The surface this binder covers is mostly loops, with short stretches of strand, and mixes nonpolar, polar and acidic residues. It belongs to a DUF1684 domain-containing protein from Flavobacteriaceae. All structures and binding effects here are computed predictions, not experimental findings.

Target: MKMSYFLLLIFSVLSVSCDSGKKYHDGTPEEKAFKSHRERIESFQDKLNKEFNDSKLTPLLPEDFKNFKQLDFFPIDTSYALMAYFERTPNEKPFMMPTTTDRVVLEVQYGILHFTIDENKYSLAVYQNQELVKQEEYKDYLFLPFMDDTNGEETYGGGRYLDMRIPEKDSVLLDFNTAYNPYCVYNPKFSCPLVPERNYIPVRIPVGIKDFKTKD

Starting binder: SEEERERRKQFRRLWRELMFTLYKVQEEKYKIKQAGQYGRPMRLAERALRVAAELQRALEKGSIEPDALRENERLLRRAQELLEEIRREQ

Predicted complex (target, then binder):
Amino acid sequence: MKMSYFLLLIFSVLSVSCDSGKKYHDGTPEEKAFKSHRERIESFQDKLNKEFNDSKLTPLLPEDFKNFKQLDFFPIDTSYALMAYFERTPNEKPFMMPTTTDRVVLEVQYGILHFTIDENKYSLAVYQNQELVKQEEYKDYLFLPFMDDTNGEETYGGGRYLDMRIPEKDSVLLDFNTAYNPYCVYNPKFSCPLVPERNYIPVRIPVGIKDFKTKD
Amino acid sequence: SEEERERRKQFRRLWRELMFTLYKVQEEKYKIKQAGQYGRPMRLAERALRVAAELQRALEKGSIEPDALRENERLLRRAQELLEEIRREQ
Repeated sequence: MKMSYFLLLIFSVLSVSCDSGKKYHDGTPEEKAFKSHRERIESFQDKLNKEFNDSKLTPLLPEDFKNFKQLDFFPIDTSYALMAYFERTPNEKPFMMPTTTDRVVLEVQYGILHFTIDENKYSLAVYQNQELVKQEEYKDYLFLPFMDDTNGEETYGGGRYLDMRIPEKDSVLLDFNTAYNPYCVYNPKFSCPLVPERNYIPVRIPVGIKDFKTKD
Repeated sequence: SEEERERRKQFRRLWRELMFTLYKVQEEKYKIKQAGQYGRPMRLAERALRVAAELQRALEKGSIEPDALRENERLLRRAQELLEEIRREQ
């Protein structure tokens, strides 16, 4: 799949989510096959950079766009592309997930991902947006907000996001190299879901996007 | 320095406490309360204000960058707004 065709698809998804302050990415199996993990992540990062450099798509404030060159990422590290066990949680009830504004989002905890980093076990809940699920395009979309020990140091203090789809198997790829920032990092007009306390993991995840810096 | 590193660790802990406390305030606002029991969301909002004030004082002592100071000021105002909203609902 070539960049121009894929960018058009991504743009449509981003435009739909602008009012929510949430950005949805789709890593579908219909994407171009990549030679390696590094190439896949580099393509993801290149797409983000092109979006931020496009005056029609960028979430940046005008002053920041004028000076913007590229996003700041950690070095790619395959040891943070993990196979996780997906535990379904069908008995959870919908709840109002708070955002950075007065808006709340109706979510349900759809499942829990279980994984290991350096022999230590961690878990993260994934959430299904109860309005997006009504749209065919998002019927299998899952949202993963998380915090780790890099927040407030190398990464945004309010945490980062991952996107995924409902897995077909009990094992799913959890790739922290694709962690991205809530758009409210770039413009406070965006309304961004807050990370639930249960999705803080007391470990450093030094991959994915770094905090946005606007000062010299 | 070791002292600066320790201060940054304490800042991060307080920051996380503030974020999770603000989450709980909004969550409790939207839940149906048992009759006459508004105390939990009020106490949570008051805790959020105390943590935000502690962060503000730490930032003003020059240990943290100016961008962090502006962001904490926004969160402090948000905590105050939530507390006022809860008081009006009583």

The binder has three helices and 90 residues, and every residue cited with a higher number is the target's. Each variant is compared with the baseline, the best design so far.

## Positions 11, 19 and 60

Do F11->N, M19->F and E60->R together help or hurt predicted binding?

Result: They help greatly, and all three enter the baseline. On helix 1, M19 only grazes the target's G158 and L194, whereas F19 packs against both, plus Y156 and G157. Glycines leave backbone exposed, which can suit a flat ring. Positions 11 and 60 make no steady contact before or after, though this variant alone cannot apportion credit.

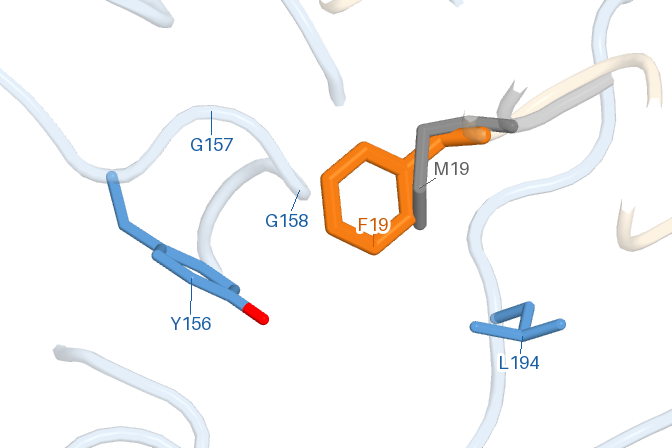
M19->F beside Y156, G157, G158 and L194, with the old side chain gray, the new one orange and target residues blue. Each close-up shows one of several predicted models, with close polar atoms joined by dashes; only those that persist from model to model count as bonds in the text.

## Position 24

Does K24->D leave the target bound more firmly in the model?

Result: No, about as firmly, so K24 stays. Aspartate gives up helix 1's salt bridge to the target's E197, suggesting that this charge pair contributes little.

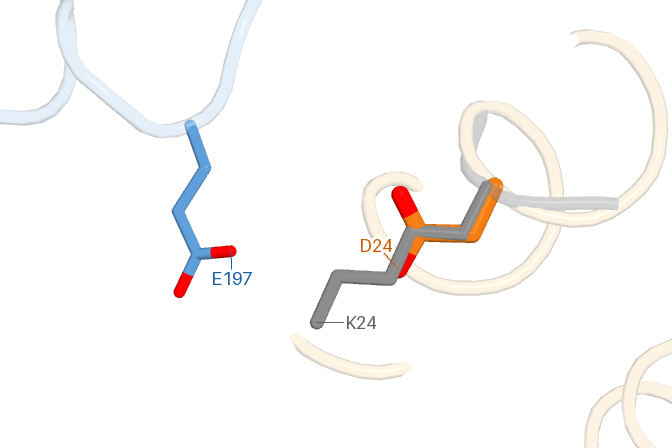
K24->D beside the target's E197.

## Position 27

True or false: E27->A is predicted to favor binding.

Result: True, and A27 is carried forward. Both side chains only brush the target's P98 from helix 1, so contacts do not explain the gain. Removing a charge beside a nonpolar ring may help, as may alanine's preference for helices.

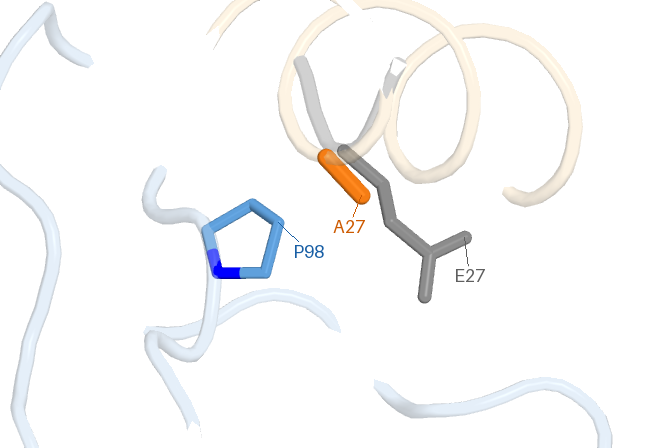
E27->A beside the target's P98.

## Position 23

Is Y23->M predicted to strengthen or weaken binding?

Result: To weaken it greatly, so Y23 stays. The helix 1 tyrosine rests on the target's nonpolar P98, L194, V195 and P196. With methionine, the model cannot place the binder reliably, leaving no new contacts to compare.

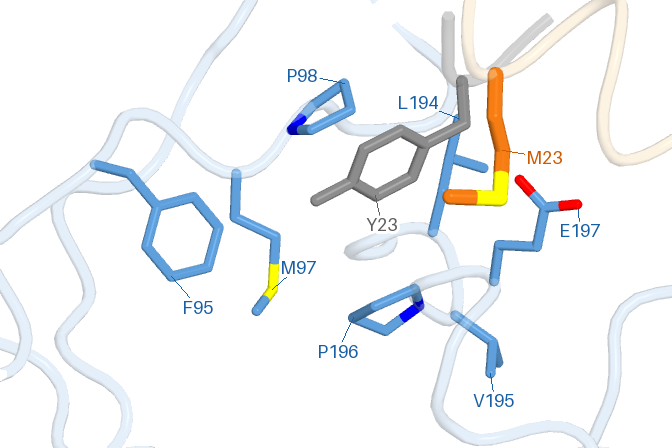
Y23->M among target residues including P98, L194, V195 and P196.

## Position 30

Does Y30->E help or hurt predicted binding?

Result: Neither, and the baseline stands. Y30, on helix 1, lies against the target's strand residue V104, while glutamate finds no steady partner. This nonpolar contact appears dispensable.

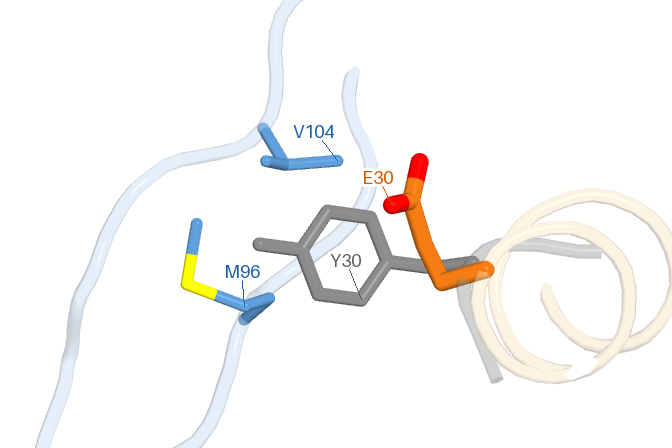
Y30->E beside the target's M96 and V104.

## Positions 16, 30 and 71

Is the target expected to be held more firmly with R16->Y, Y30->K and E71->A?

Result: No, far less firmly, and none is kept. No reliable pose emerges. In the baseline, R16 pairs with the target's D149 and lies against Y200, Y30 touches V104, and E71 on helix 3 hydrogen-bonds to Y156. Since Y30->E is tolerated, losing R16 or E71 is the likelier cause, but neither is tested alone.

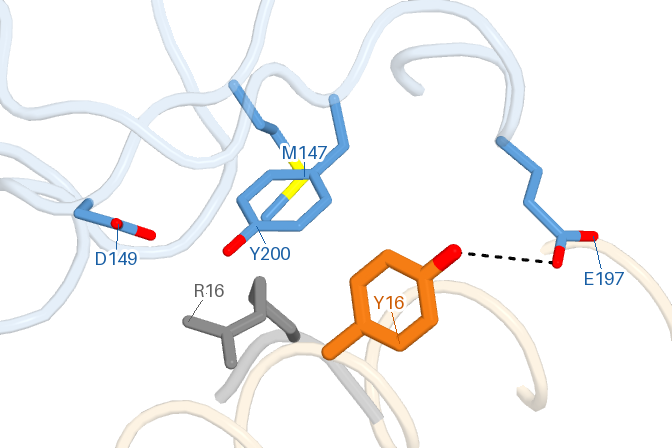
R16->Y near the target's M147, D149, E197 and Y200.

## Position 19

True or false: F19->M would favor binding in the model.

Result: False; it strongly disfavors it, so F19 stays. Methionine keeps G158 but loses Y156, G157 and L194, and the binder's R12 loses its hydrogen bond to the D149 backbone. This single reversal suggests that F19 drives much of the first variant's gain.

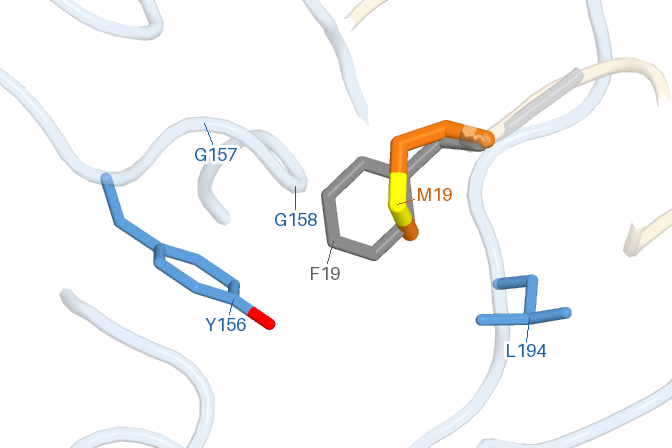
F19->M beside the target's Y156, G157, G158 and L194.

## Position 52

Is A52->L predicted to strengthen or weaken binding?

Result: To strengthen it, and L52 joins the baseline. Neither residue at this helix 2 position steadily touches the target. Elsewhere, R16 gains a hydrogen bond to Y200, L22 packs against L194 and K33 pairs with D102, while the binder's R8 and D67 lose contacts. The larger side chain may adjust how the helices sit together.

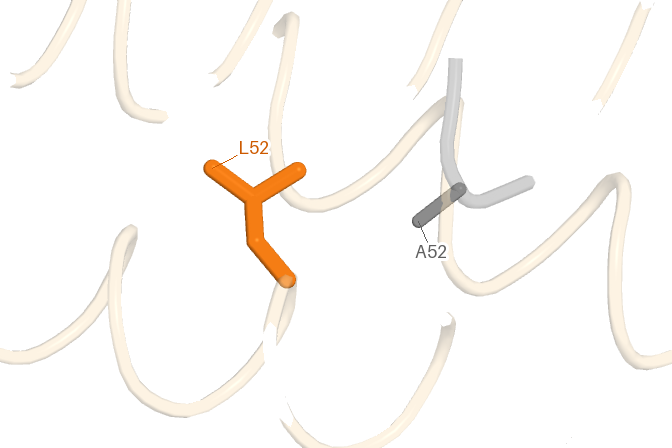
A52->L, with the old binder laid onto the new pose and no target residue close enough to draw.

## Positions 11, 26 and 60

Do N11->H, Q26->R and R60->E help or hurt predicted binding?

Result: They hurt badly, and all are dropped. Position 11 skims the target's G152 either way. Q26, on helix 1, hydrogen-bonds to the backbone of T99 and T101; arginine adds a bond to T100 and packs along that loop. However, R60's salt bridge to D211, formed by now in the baseline, disappears, as do the F19–L194, R12–D149 and K33–D102 contacts. The long arginine might displace the helix, though no substitution is isolated.

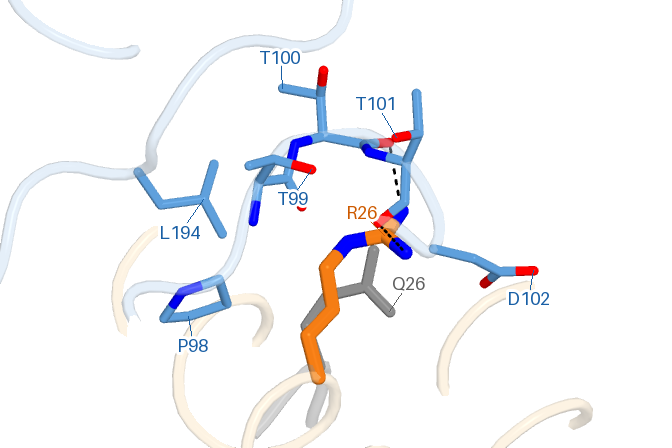
Q26->R near target residues including P98, T99, T100 and T101.

## Position 27 again

Does A27->F give a firmer predicted hold on the target?

Result: No, much the same, so A27 stays. The ring packs against P98, which alanine hardly reaches, without evident benefit. That fits the idea that shedding glutamate matters more here than filling space.

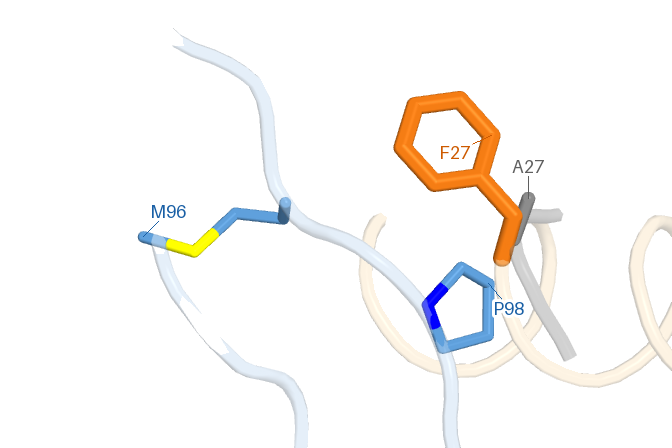
A27->F beside the target's M96 and P98.

## Positions 60, 61 and 65

True or false: R60->E, K61->R and E65->S are expected to favor binding.

Result: False; predicted binding is essentially unaffected, and the baseline stands. Position 60 on helix 2 trades its D211 salt bridge for a glancing contact with K215. Its neighbor 61 and loop position 65 make no steady contact either way. The bridge looks expendable, making R60->E a less likely culprit in the earlier triple variant.

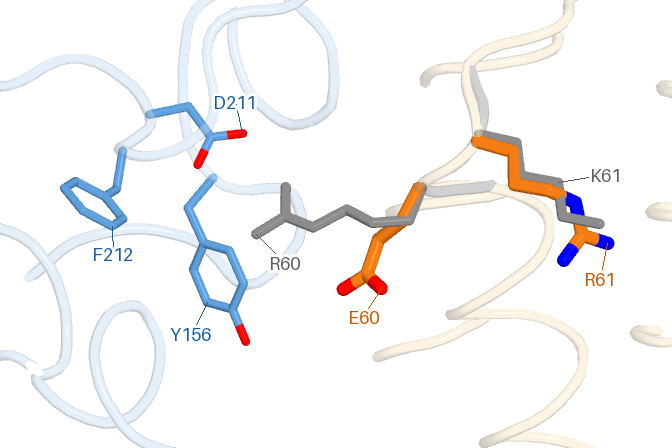
R60->E and K61->R near the target's Y156, D211 and F212.

## Position 84

Is E84->A predicted to strengthen or weaken binding?

Result: Neither, so E84 stays. This helix 3 position has no steady target partner in either form. The K33–D102 salt bridge lapses at no apparent cost.

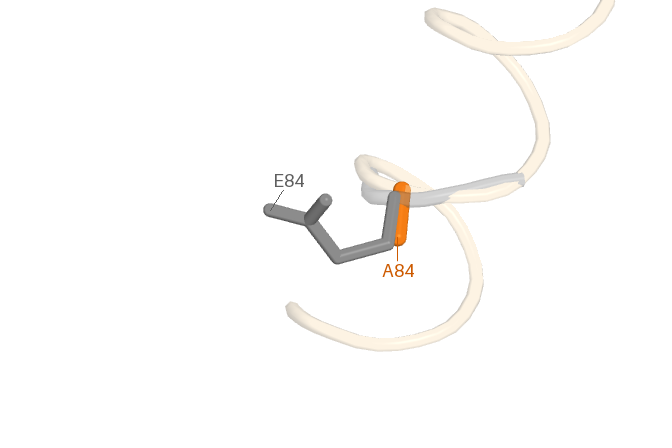
E84->A, with no target residue close enough to draw.

## Position 12

Does R12->H help or hurt predicted binding?

Result: Neither, and R12 remains. From helix 1, arginine forms a salt bridge with the target's E153 and hydrogen-bonds to the D149 backbone. Histidine loses both but still packs against E153 and hydrogen-bonds to it, which may suffice.

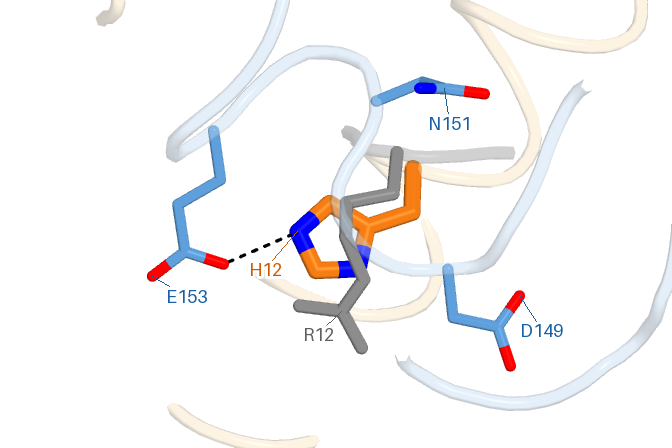
R12->H near the target's D149, N151 and E153.

## Positions 16, 19 and 23

Do R16->G, F19->L and Y23->Q leave the modelled complex more firmly bound?

Result: No, far less firmly, and none is adopted. The binder has no dependable placement. The substitutions alter three successive turns of helix 1, removing the arginine at D149 and Y200 and both rings beside L194. Glycine can also destabilize a helix, so blame cannot be assigned.

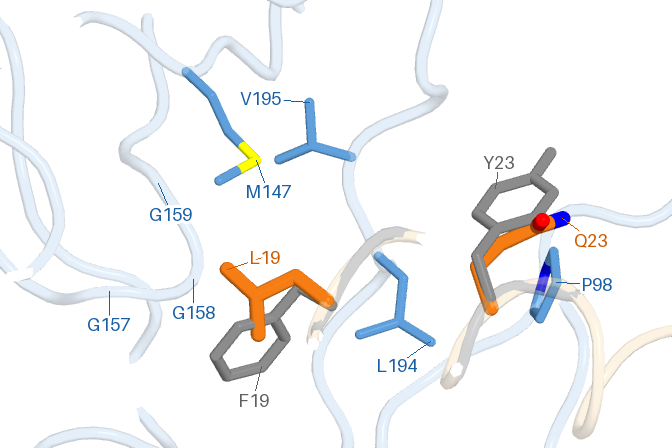
Y23->Q and F19->L, laid onto the earlier design's pose, near target residues including P98, G157, G158 and L194.

## Position 19 again

True or false: F19->I is predicted to favor binding.

Result: False; it changes little, and F19 stays. Isoleucine keeps G158 and reaches M147, but leaves Y156, G157 and L194. The binder's W15 and Q56 pick up Y156, and N11 bonds to the G152 backbone, perhaps compensating. A ring therefore seems optional: compact, branched isoleucine serves where flexible methionine falls short.

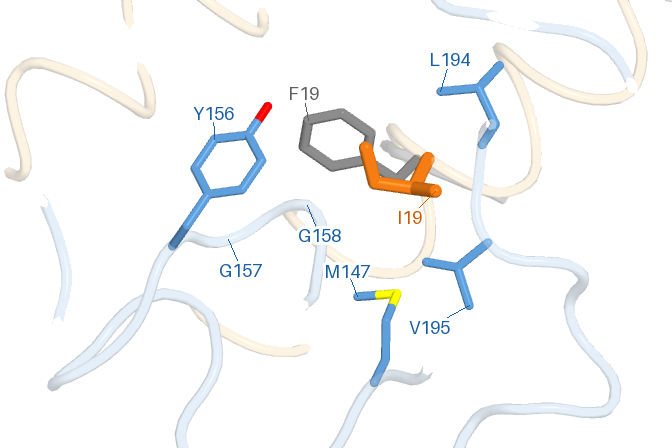
F19->I among target residues including M147, Y156, G158 and L194.

## Positions 23, 24 and 30

Are Y23->G, K24->F and Y30->H predicted to strengthen or weaken binding?

Result: Neither, and the baseline stands. G23 only grazes P98 and L194, F24 forgoes the E197 salt bridge, and H30 keeps V104 but loses the baseline's M96 contact. The contacts do not explain why losing Y23 is tolerated here when Y23->M is so costly.

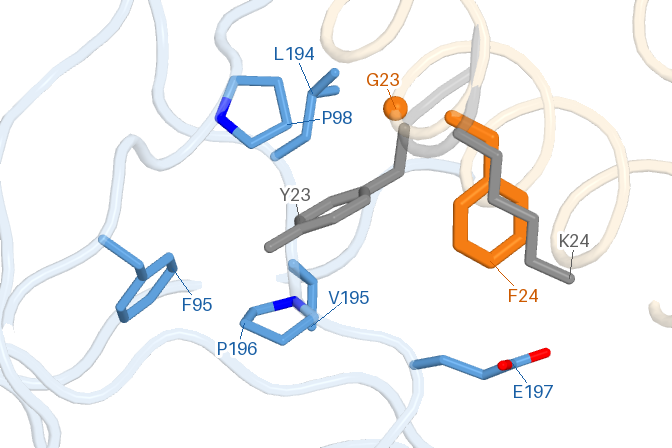
Y23->G and K24->F near target residues including P98, L194, P196 and E197.

## What the target wants

The best design carries F11->N, M19->F, E27->A, A52->L and E60->R. It is predicted to bind far better than the start, with a confidently modelled interface.

Final binder: SEEERERRKQNRRLWRELFFTLYKVQAEKYKIKQAGQYGRPMRLAERALRVLAELQRALRKGSIEPDALRENERLLRRAQELLEEIRREQ

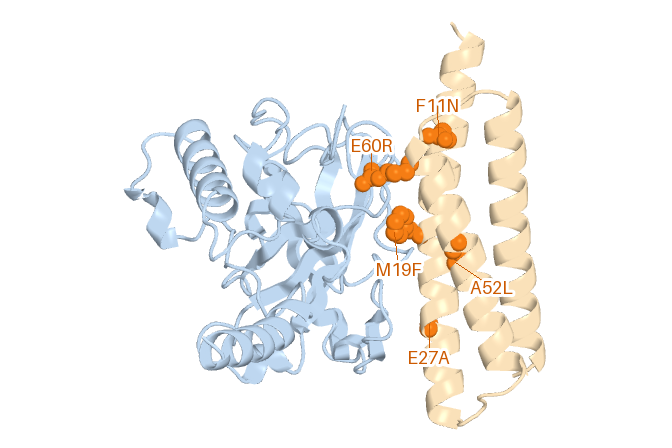
The final complex, with the target pale blue, the binder pale orange and side chains that differ from the start as orange spheres.

The predictions favor an interface carried by helix 1. The clearest preference is at position 19, against the target's Y156–G158 loop: phenylalanine or isoleucine, avoiding methionine. Tyrosine is the safest choice at 23, over P98 and L194–P196; methionine fares poorly there, although glycine passes in one combination. Binder residues W15, F20 and L22 add nonpolar packing but are never varied.

Arginine at 16, facing D149 and Y200, and glutamine at 26, facing the T99–T101 backbone, look worth keeping, though the evidence comes only from combined substitutions. Position 27 favors alanine or phenylalanine over glutamate, and position 52 favors leucine over alanine, apparently indirectly. Position 30 tolerates polar replacements, and the salt bridges from 12, 24, 33 and 60 each seem dispensable. The predictions give little reason to chase extra charge pairs at the expense of the central nonpolar packing.